User: The target is an aminoglycoside phosphotransferase (APT) family kinase protein from Kribbella: MTDAPTSGGDPETGPAAPGGTATGLAALLPAGAEPFAAGRDADVYSIDEDWVLRRYRNGHPVRDEADFMRHVAKYDYPVPAVREVEGPDMVVERLAGPTLGEAAIAGDLDPSELGRIHAGLHRRLQAIPAPSGTPGLVVIHGDLHPLNVIATPGGPVVIDWRNAEEGPPEFDVAMTAIIFAQVALDPSYEQLSPLLREALATYLAGSIDPAPGLPAAMRARGNNPTLTPAELALLPAQEDLIRSLS

The starting design is a 71-residue minibinder: MTEKEKFLEEMEKELEYDLKSIEFNGKKLRKRIESTGSPKKIKNAYLFFQFMVKEVVKYLENRIYQYEKLQ

Predicted structure:
Amino acid sequence: MTDAPTSGGDPETGPAAPGGTATGLAALLPAGAEPFAAGRDADVYSIDEDWVLRRYRNGHPVRDEADFMRHVAKYDYPVPAVREVEGPDMVVERLAGPTLGEAAIAGDLDPSELGRIHAGLHRRLQAIPAPSGTPGLVVIHGDLHPLNVIATPGGPVVIDWRNAEEGPPEFDVAMTAIIFAQVALDPSYEQLSPLLREALATYLAGSIDPAPGLPAAMRARGNNPTLTPAELALLPAQEDLIRSLS
Amino acid sequence: MTEKEKFLEEMEKELEYDLKSIEFNGKKLRKRIESTGSPKKIKNAYLFFQFMVKEVVKYLENRIYQYEKLQ
């Protein structure tokens, strides 16, 4: 799961933008603009104090992602405002603040509060009618975890909606649980285990039962090409931990 | 361009991001060290930096594994 600042990160310099006459949304950038932040798939350019341009480097179109973001925004879900989209480019609200993961590891956010915030963010999504209107489906984020939530002065804001779709809420709840459990059990992060175990327990206590969604969520994690063989080997123990706390 | 050449090109772009991510988080650690005398706050800032670096290492290891399977 990805890292470092996405939409709304602090200004930093990066590789040069293409030269010459800019067209499309790139025209909003100063000539020679450099990205100040980057995600694994995207560069982020500063437009002004309120807006950034986020661009997928592989050209992946952002329309579906933006449509889900705009949909949940209608119901006052905490998501960055989307101003404009074109192809792989999204002009999106600049956010200020650390991720909740950074804050929790820094000791600035209690592990129990980390868990409660994530449970609440899922419950708020579950209250939103799916765009299709299909009974039983909600908008699911698909990758909701502490590095995808920014602690802003106005409260937590959920970023990185690239995996959003309509789906059963139990799947999304289970995906977050699997991610918490991964860090809780991974020997590489032994010093973080108490933090993530407490956060996971509190998260599950405030959530709908993930059990109906676990089989599908475990399959999705098992097919994730970014997981190492060691991480894949932990999945059965992660499932056991989740079920023991549910 | 071959499938392997395309994959390596993508890895090169990803490595550029990963180096920037490490630098960004290193600057955050430096600022915390400079701004506080609290050993606990410094230790916690170091733990977060370590977490972010380990995530990069895991990602790169997996990309090498995927590249080897392209044969």

How does it sit on the target?

Expert: The structures and outcomes here are model predictions, so experiments might show something different. The binder's second helix makes most of the contact. Its F48 lies against target E102 and I105, and its F51 against target I105, L147, Y189 and L192. Further along, binder K58 forms salt bridges with target D186 and E231, while binder N62 and Q66 hydrogen-bond to the backbone of target P225. From the first helix, Y17 rests on target A38, G39 and R40, and D18, K28 and R32 pair with target R40, E102 and D108, respectively.

User: For the first trial, does the F48K variant bind less or more avidly than the start?

Expert: Far less avidly, by prediction. F48 covers target E102 and I105, but with lysine the model cannot place the binder reliably. Although lysine could pair with the glutamate, this spot probably needs a broad, nonpolar surface. The starting design stays.

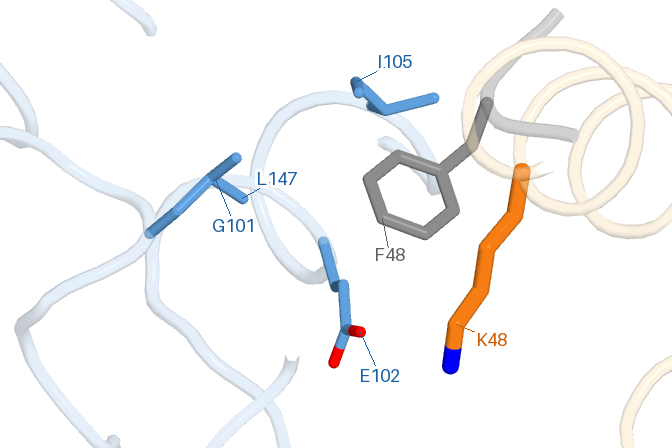
F48K beside target E102, I105 and L147, with the old side chain gray, the new one orange and target residues blue. Here and below, any dashes link polar atoms that lie close in one sampled model; the description keeps to bonds found in a majority of the models.

User: Does the K54I variant hold on more tightly?

Expert: Seemingly yes, in the model. K54 hydrogen-bonds to the backbone of target S188 and leans on Y189. Isoleucine gives up that bond and nestles against both residues, while binder F51 loses touch with target I105. A branched hydrocarbon may suit the tyrosine ring better than a flexible, charged chain. K54I joins the best design so far.

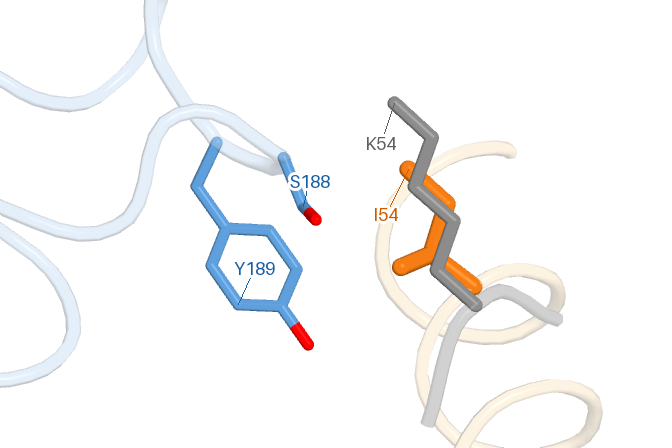
K54I with target S188 and Y189.

User: Evaluate F48Y: better binder, worse binder, or equivalent?

Expert: Predicted to be equivalent. Tyrosine covers target E102 and I105 just as phenylalanine does, and binder F51 regains I105. The ring appears to be what counts, with no evident benefit from the hydroxyl. F48 stays.

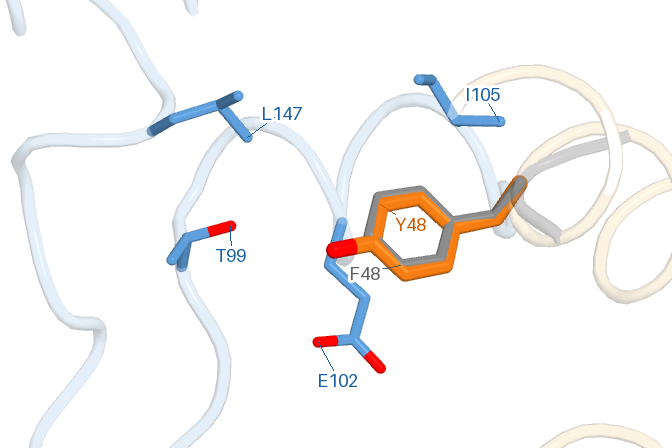
F48Y with target E102, I105 and L147.

User: Say whether N62S hurts or helps binding.

Expert: It helps, as modelled. N62 hydrogen-bonds to the backbone of target P225 and touches T226 and T228. Serine bonds to the backbone of T226 instead and stays against that residue. A shorter polar side chain may fit this target loop more comfortably. N62S is carried forward alongside K54I.

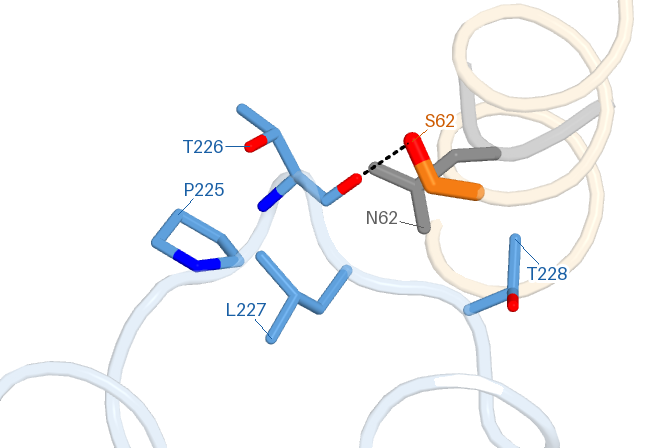
N62S beside the target loop from P225 to T228.

User: What does Y17D+Q66R do to affinity?

Expert: It reduces predicted affinity. Y17 lies against target A38, D43 and R57 and hydrogen-bonds to D43, whereas aspartate offers only a salt bridge to R57. R66 keeps the glutamine's contacts with target P225, and binder R63 ends up near the similarly charged target R40. Losing the ring is a plausible cause, but the trial does not separate the swaps. Neither is kept.

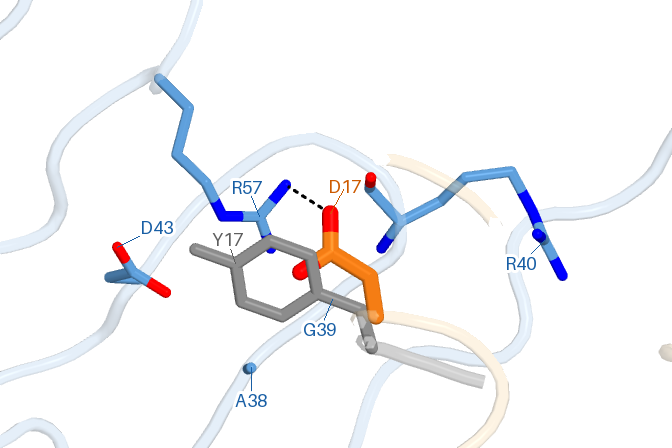
Y17D with target A38, R40, D43 and R57.

User: With S62 in place, does F48Y bind less or more avidly than the best design so far?

Expert: About equally avidly, the model suggests. Either ring sits on target E102 and I105. Binder Y17 loses its contacts with target D43 at no apparent cost, so these may be dispensable. The swap is set aside.

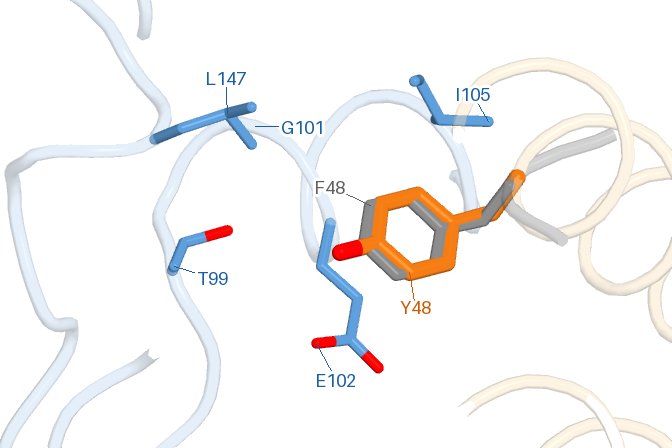
F48Y with target G101, E102 and I105.

User: Does V57A give a tighter hold?

Expert: Seemingly not; the computed grip stays similar. Neither valine nor alanine makes lasting contact with the target, which may be why trimming this side chain matters little, even though binder Y17 no longer rests on target D43. V57 remains.

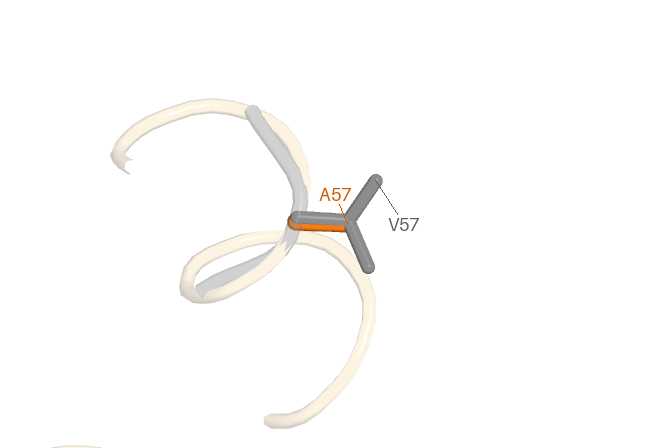
V57A, with no target residue close enough to be drawn.

User: How does R32K+K43M rate: better, worse or equivalent?

Expert: A better binder, by prediction. R32 only grazes target D108, K43 only grazes target Q191, and neither replacement makes steady contact. Meanwhile, binder Y17 leaves target D43 and hydrogen-bonds to target R57. These contacts do not clearly explain the gain, and neither swap can be credited alone. Both join K54I and N62S in the best design so far.

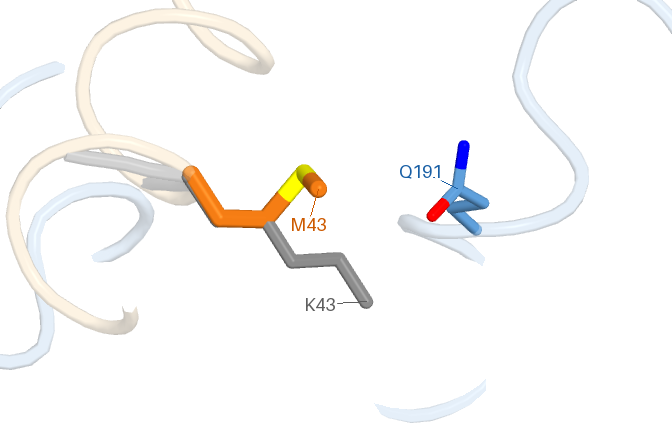
K43M near target Q191.

User: On this updated design, does Y17D+Q66R hurt or help?

Expert: It is predicted to hurt here too. Aspartate replaces the tyrosine's hydrogen bond to target R57 with a salt bridge, but abandons the packing on A38, G39 and R57. R66 keeps the backbone bond to target P225 without lying against it. The binder shifts, bringing its L47 onto target I105 and L192. The new charge pair apparently cannot make up for the lost packing, and both swaps are dropped.

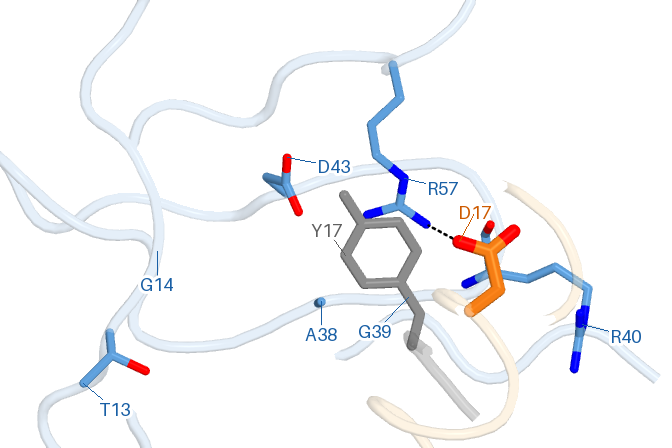
Y17D with target A38, G39 and R57.

User: What happens to affinity with R63T?

Expert: Modelled affinity falls. Neither side chain has a steady target partner, yet the binder moves: its Q66 loses the backbone bond to target P225, while its K58 settles against target E231. The effect may be indirect, since threonine favors a helix less than arginine does. R63 stays.

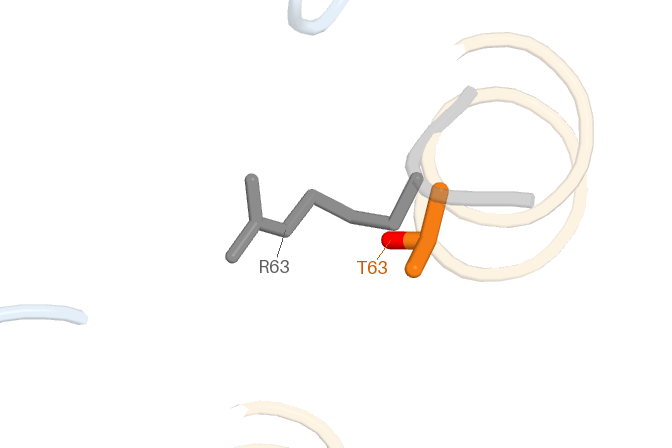
R63T, with no target residue near enough to show.

User: Is K13E+E55Y a less or more avid binder?

Expert: Less avid, according to the prediction. Binder K13 hydrogen-bonds to target T13, and binder E55 to target Y189. Both bonds disappear: E13 finds no steady partner, and Y55 merely brushes target R40 and Y189. Binder K58 gains a bond to target S188, apparently too little compensation. Either swap could be responsible, and neither is kept.

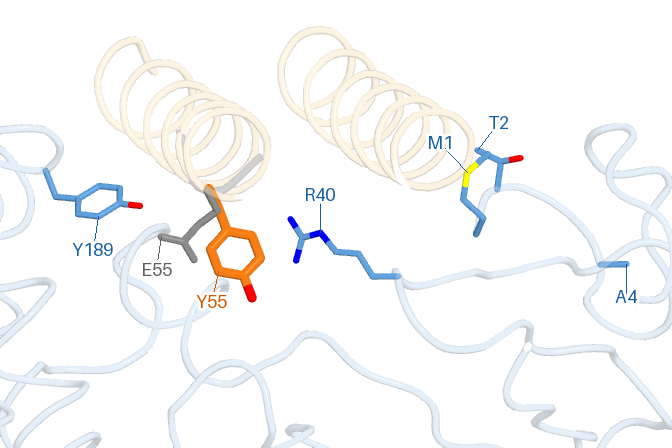
E55Y with target A4, R40 and Y189.

User: Does G37S tighten the grip?

Expert: Seemingly not; the predicted grip is much the same. This position is in a binder loop, and neither residue engages the target. The loop appears to tolerate a small side chain, but G37 stays.

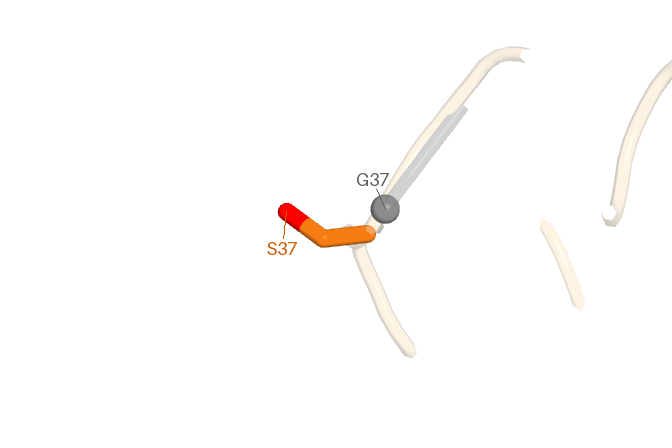
G37S, with no target residue within drawing distance.

User: Evaluate E55R+Y65R against the best design so far.

Expert: Equivalent, as computed. R55 trades the hydrogen bond to target Y189 for contact with target L147, and R65 rests on target P229 as the tyrosine does. Binder F51 gains target I105, binder K58 exchanges its salt bridge with target E231 for a bond to S188, and binder Y17 loses its bond to target R57. Gains and losses may cancel, and the pair is not adopted.

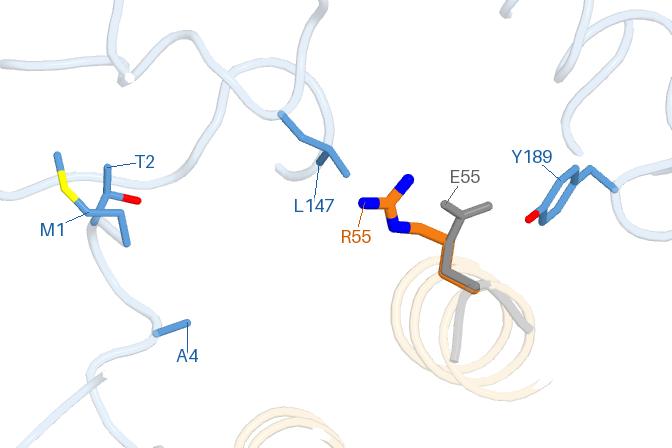
E55R with target A4, L147 and Y189.

User: Does L47H+M52E help or hurt?

Expert: It hurts badly, by prediction. L47 rests on target Q191 and M52 on target A4, and with both replaced the model finds no dependable binding arrangement. Polar side chains may be poorly suited to these packing positions, though the trial cannot say which swap matters more. Both are discarded.

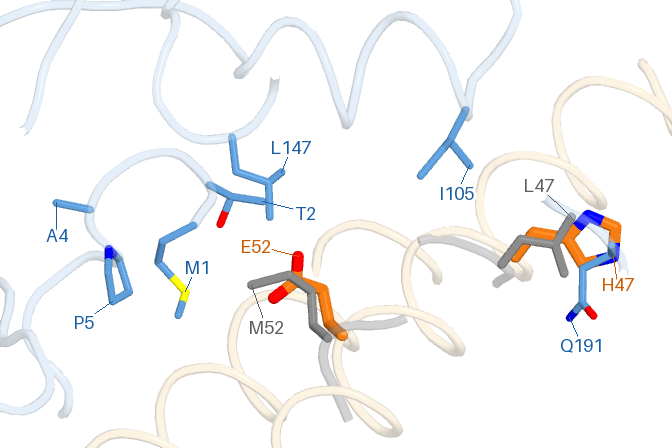
L47H+M52E with target A4, I105, L147 and Q191.

User: What does F48Y do to affinity now that K32 and M43 are present?

Expert: It leaves predicted affinity about where it is. The contacts with target E102 and I105 persist, again suggesting that either ring serves. F48 is retained.

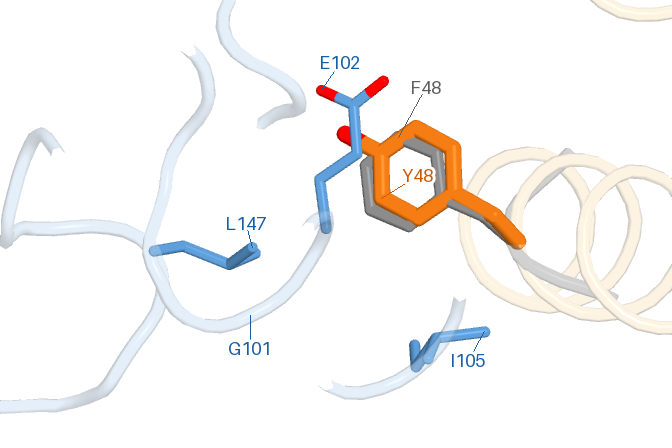
F48Y among target G101, E102, I105 and L147.

User: Does L47I+E55R bind less or more avidly?

Expert: About as avidly, in the model. Isoleucine keeps the leucine's contact with target Q191 and adds I105 and L192, while R55 gives up the bond to target Y189 and lies on L147. The binder shifts, and its K58 again loses target E231 and bonds to S188. An arginine so near K58 may disturb that salt bridge and offset the added packing. Neither swap is kept.

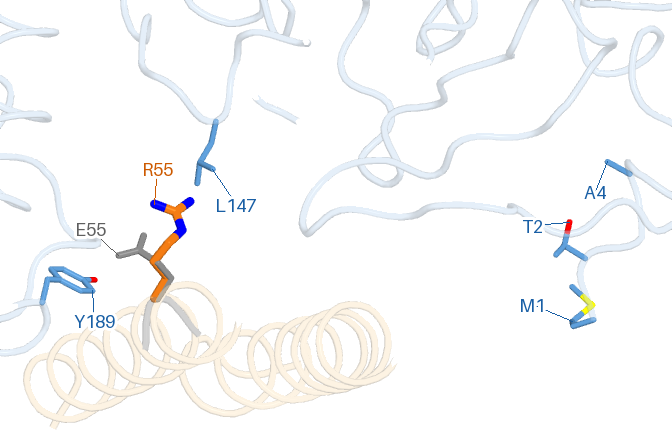
E55R near target A4, L147 and Y189.

User: Does the N44H variant hold on more tightly?

Expert: Seemingly not; its predicted grip loosens. Like asparagine, histidine touches target A106 and bonds to its backbone, and it also reaches I105. The binder shifts, its F24 meeting target D10 and its K58 bonding to target S188. These added contacts do not explain the decline, though the bulkier ring may force a less favorable seating. N44 stays.

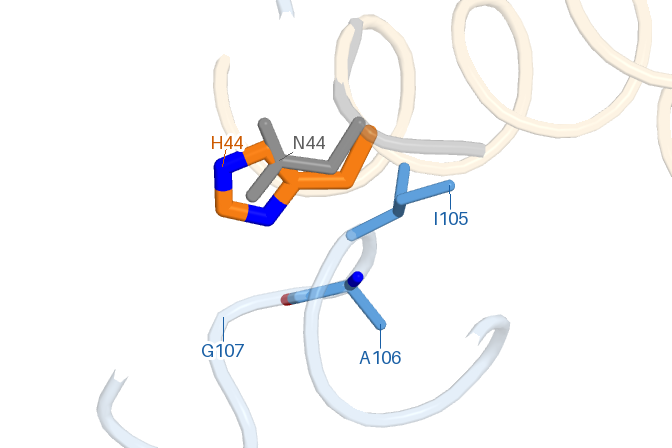
N44H with target I105, A106 and G107.

User: Is L47G+F48Y better, worse or equivalent?

Expert: A far worse binder, by prediction. Glycine loses the leucine's contact with target Q191 and scarcely reaches I105, while Y48 still covers target E102 and I105. The binder moves: its Y17 leaves target R57 for R40, its F24 meets target D10, and its F51 meets I105. Since F48Y alone changes little, L47G is the likely cause, as glycine removes packing and tends to destabilize helices. Both swaps are rejected.

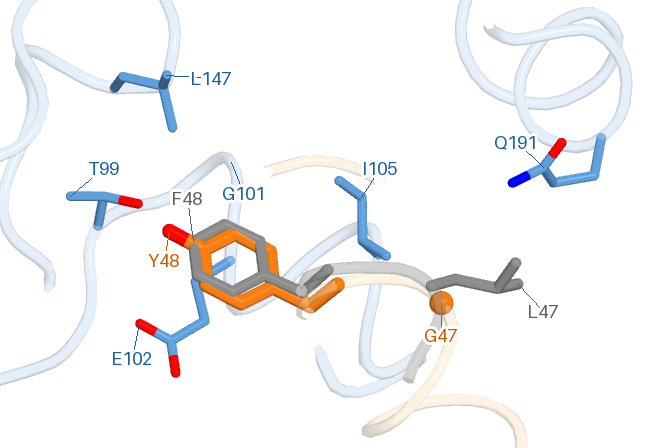
L47G+F48Y with target E102, I105 and Q191.

User: Which design is best overall?

Expert: The one carrying R32K+K43M+K54I+N62S. It is predicted to bind far better than the start, with a confidently modelled interface: MTEKEKFLEEMEKELEYDLKSIEFNGKKLRKKIESTGSPKKIMNAYLFFQFMVIEVVKYLESRIYQYEKLQ

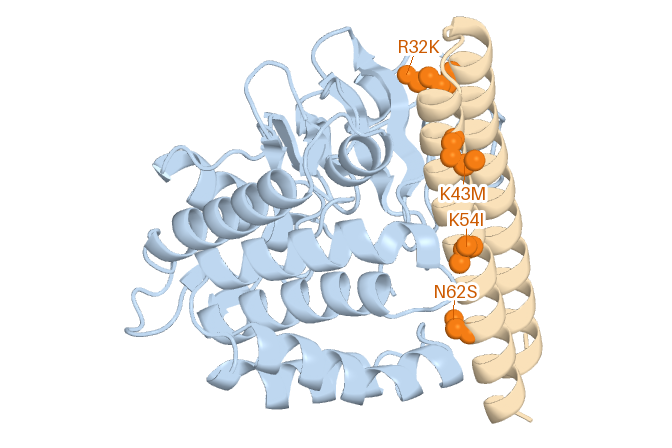
The final complex, with the target pale blue, the binder pale orange and the side chains that differ from the start as orange spheres.

User: What does this target want from a binder?

Expert: The predictions favor a helix with a nonpolar center: leucine or perhaps isoleucine at 47 against target Q191, an aromatic ring at 48 over target E102 and I105, and isoleucine rather than lysine at 54 against target S188 and Y189. Binder F51 also packs on target L147, Y189 and L192, though no trial varies it.

On either side, they favor compact hydrogen-bonding residues: asparagine at 44 by target A106, and serine at 62 by target T226. Binder D18, K28 and K58 supply salt bridges to target R40, E102 and the D186 and E231 pair, respectively, although none is swapped. K32 and M43 are favored together, for unclear reasons.

The predictions weigh most heavily against lysine at 48, glycine at 47, and L47H+M52E. They also discourage N44H, R63T, Y17D+Q66R and K13E+E55Y. Across these trials, preserving the central packing appears to matter more than simply adding contacts.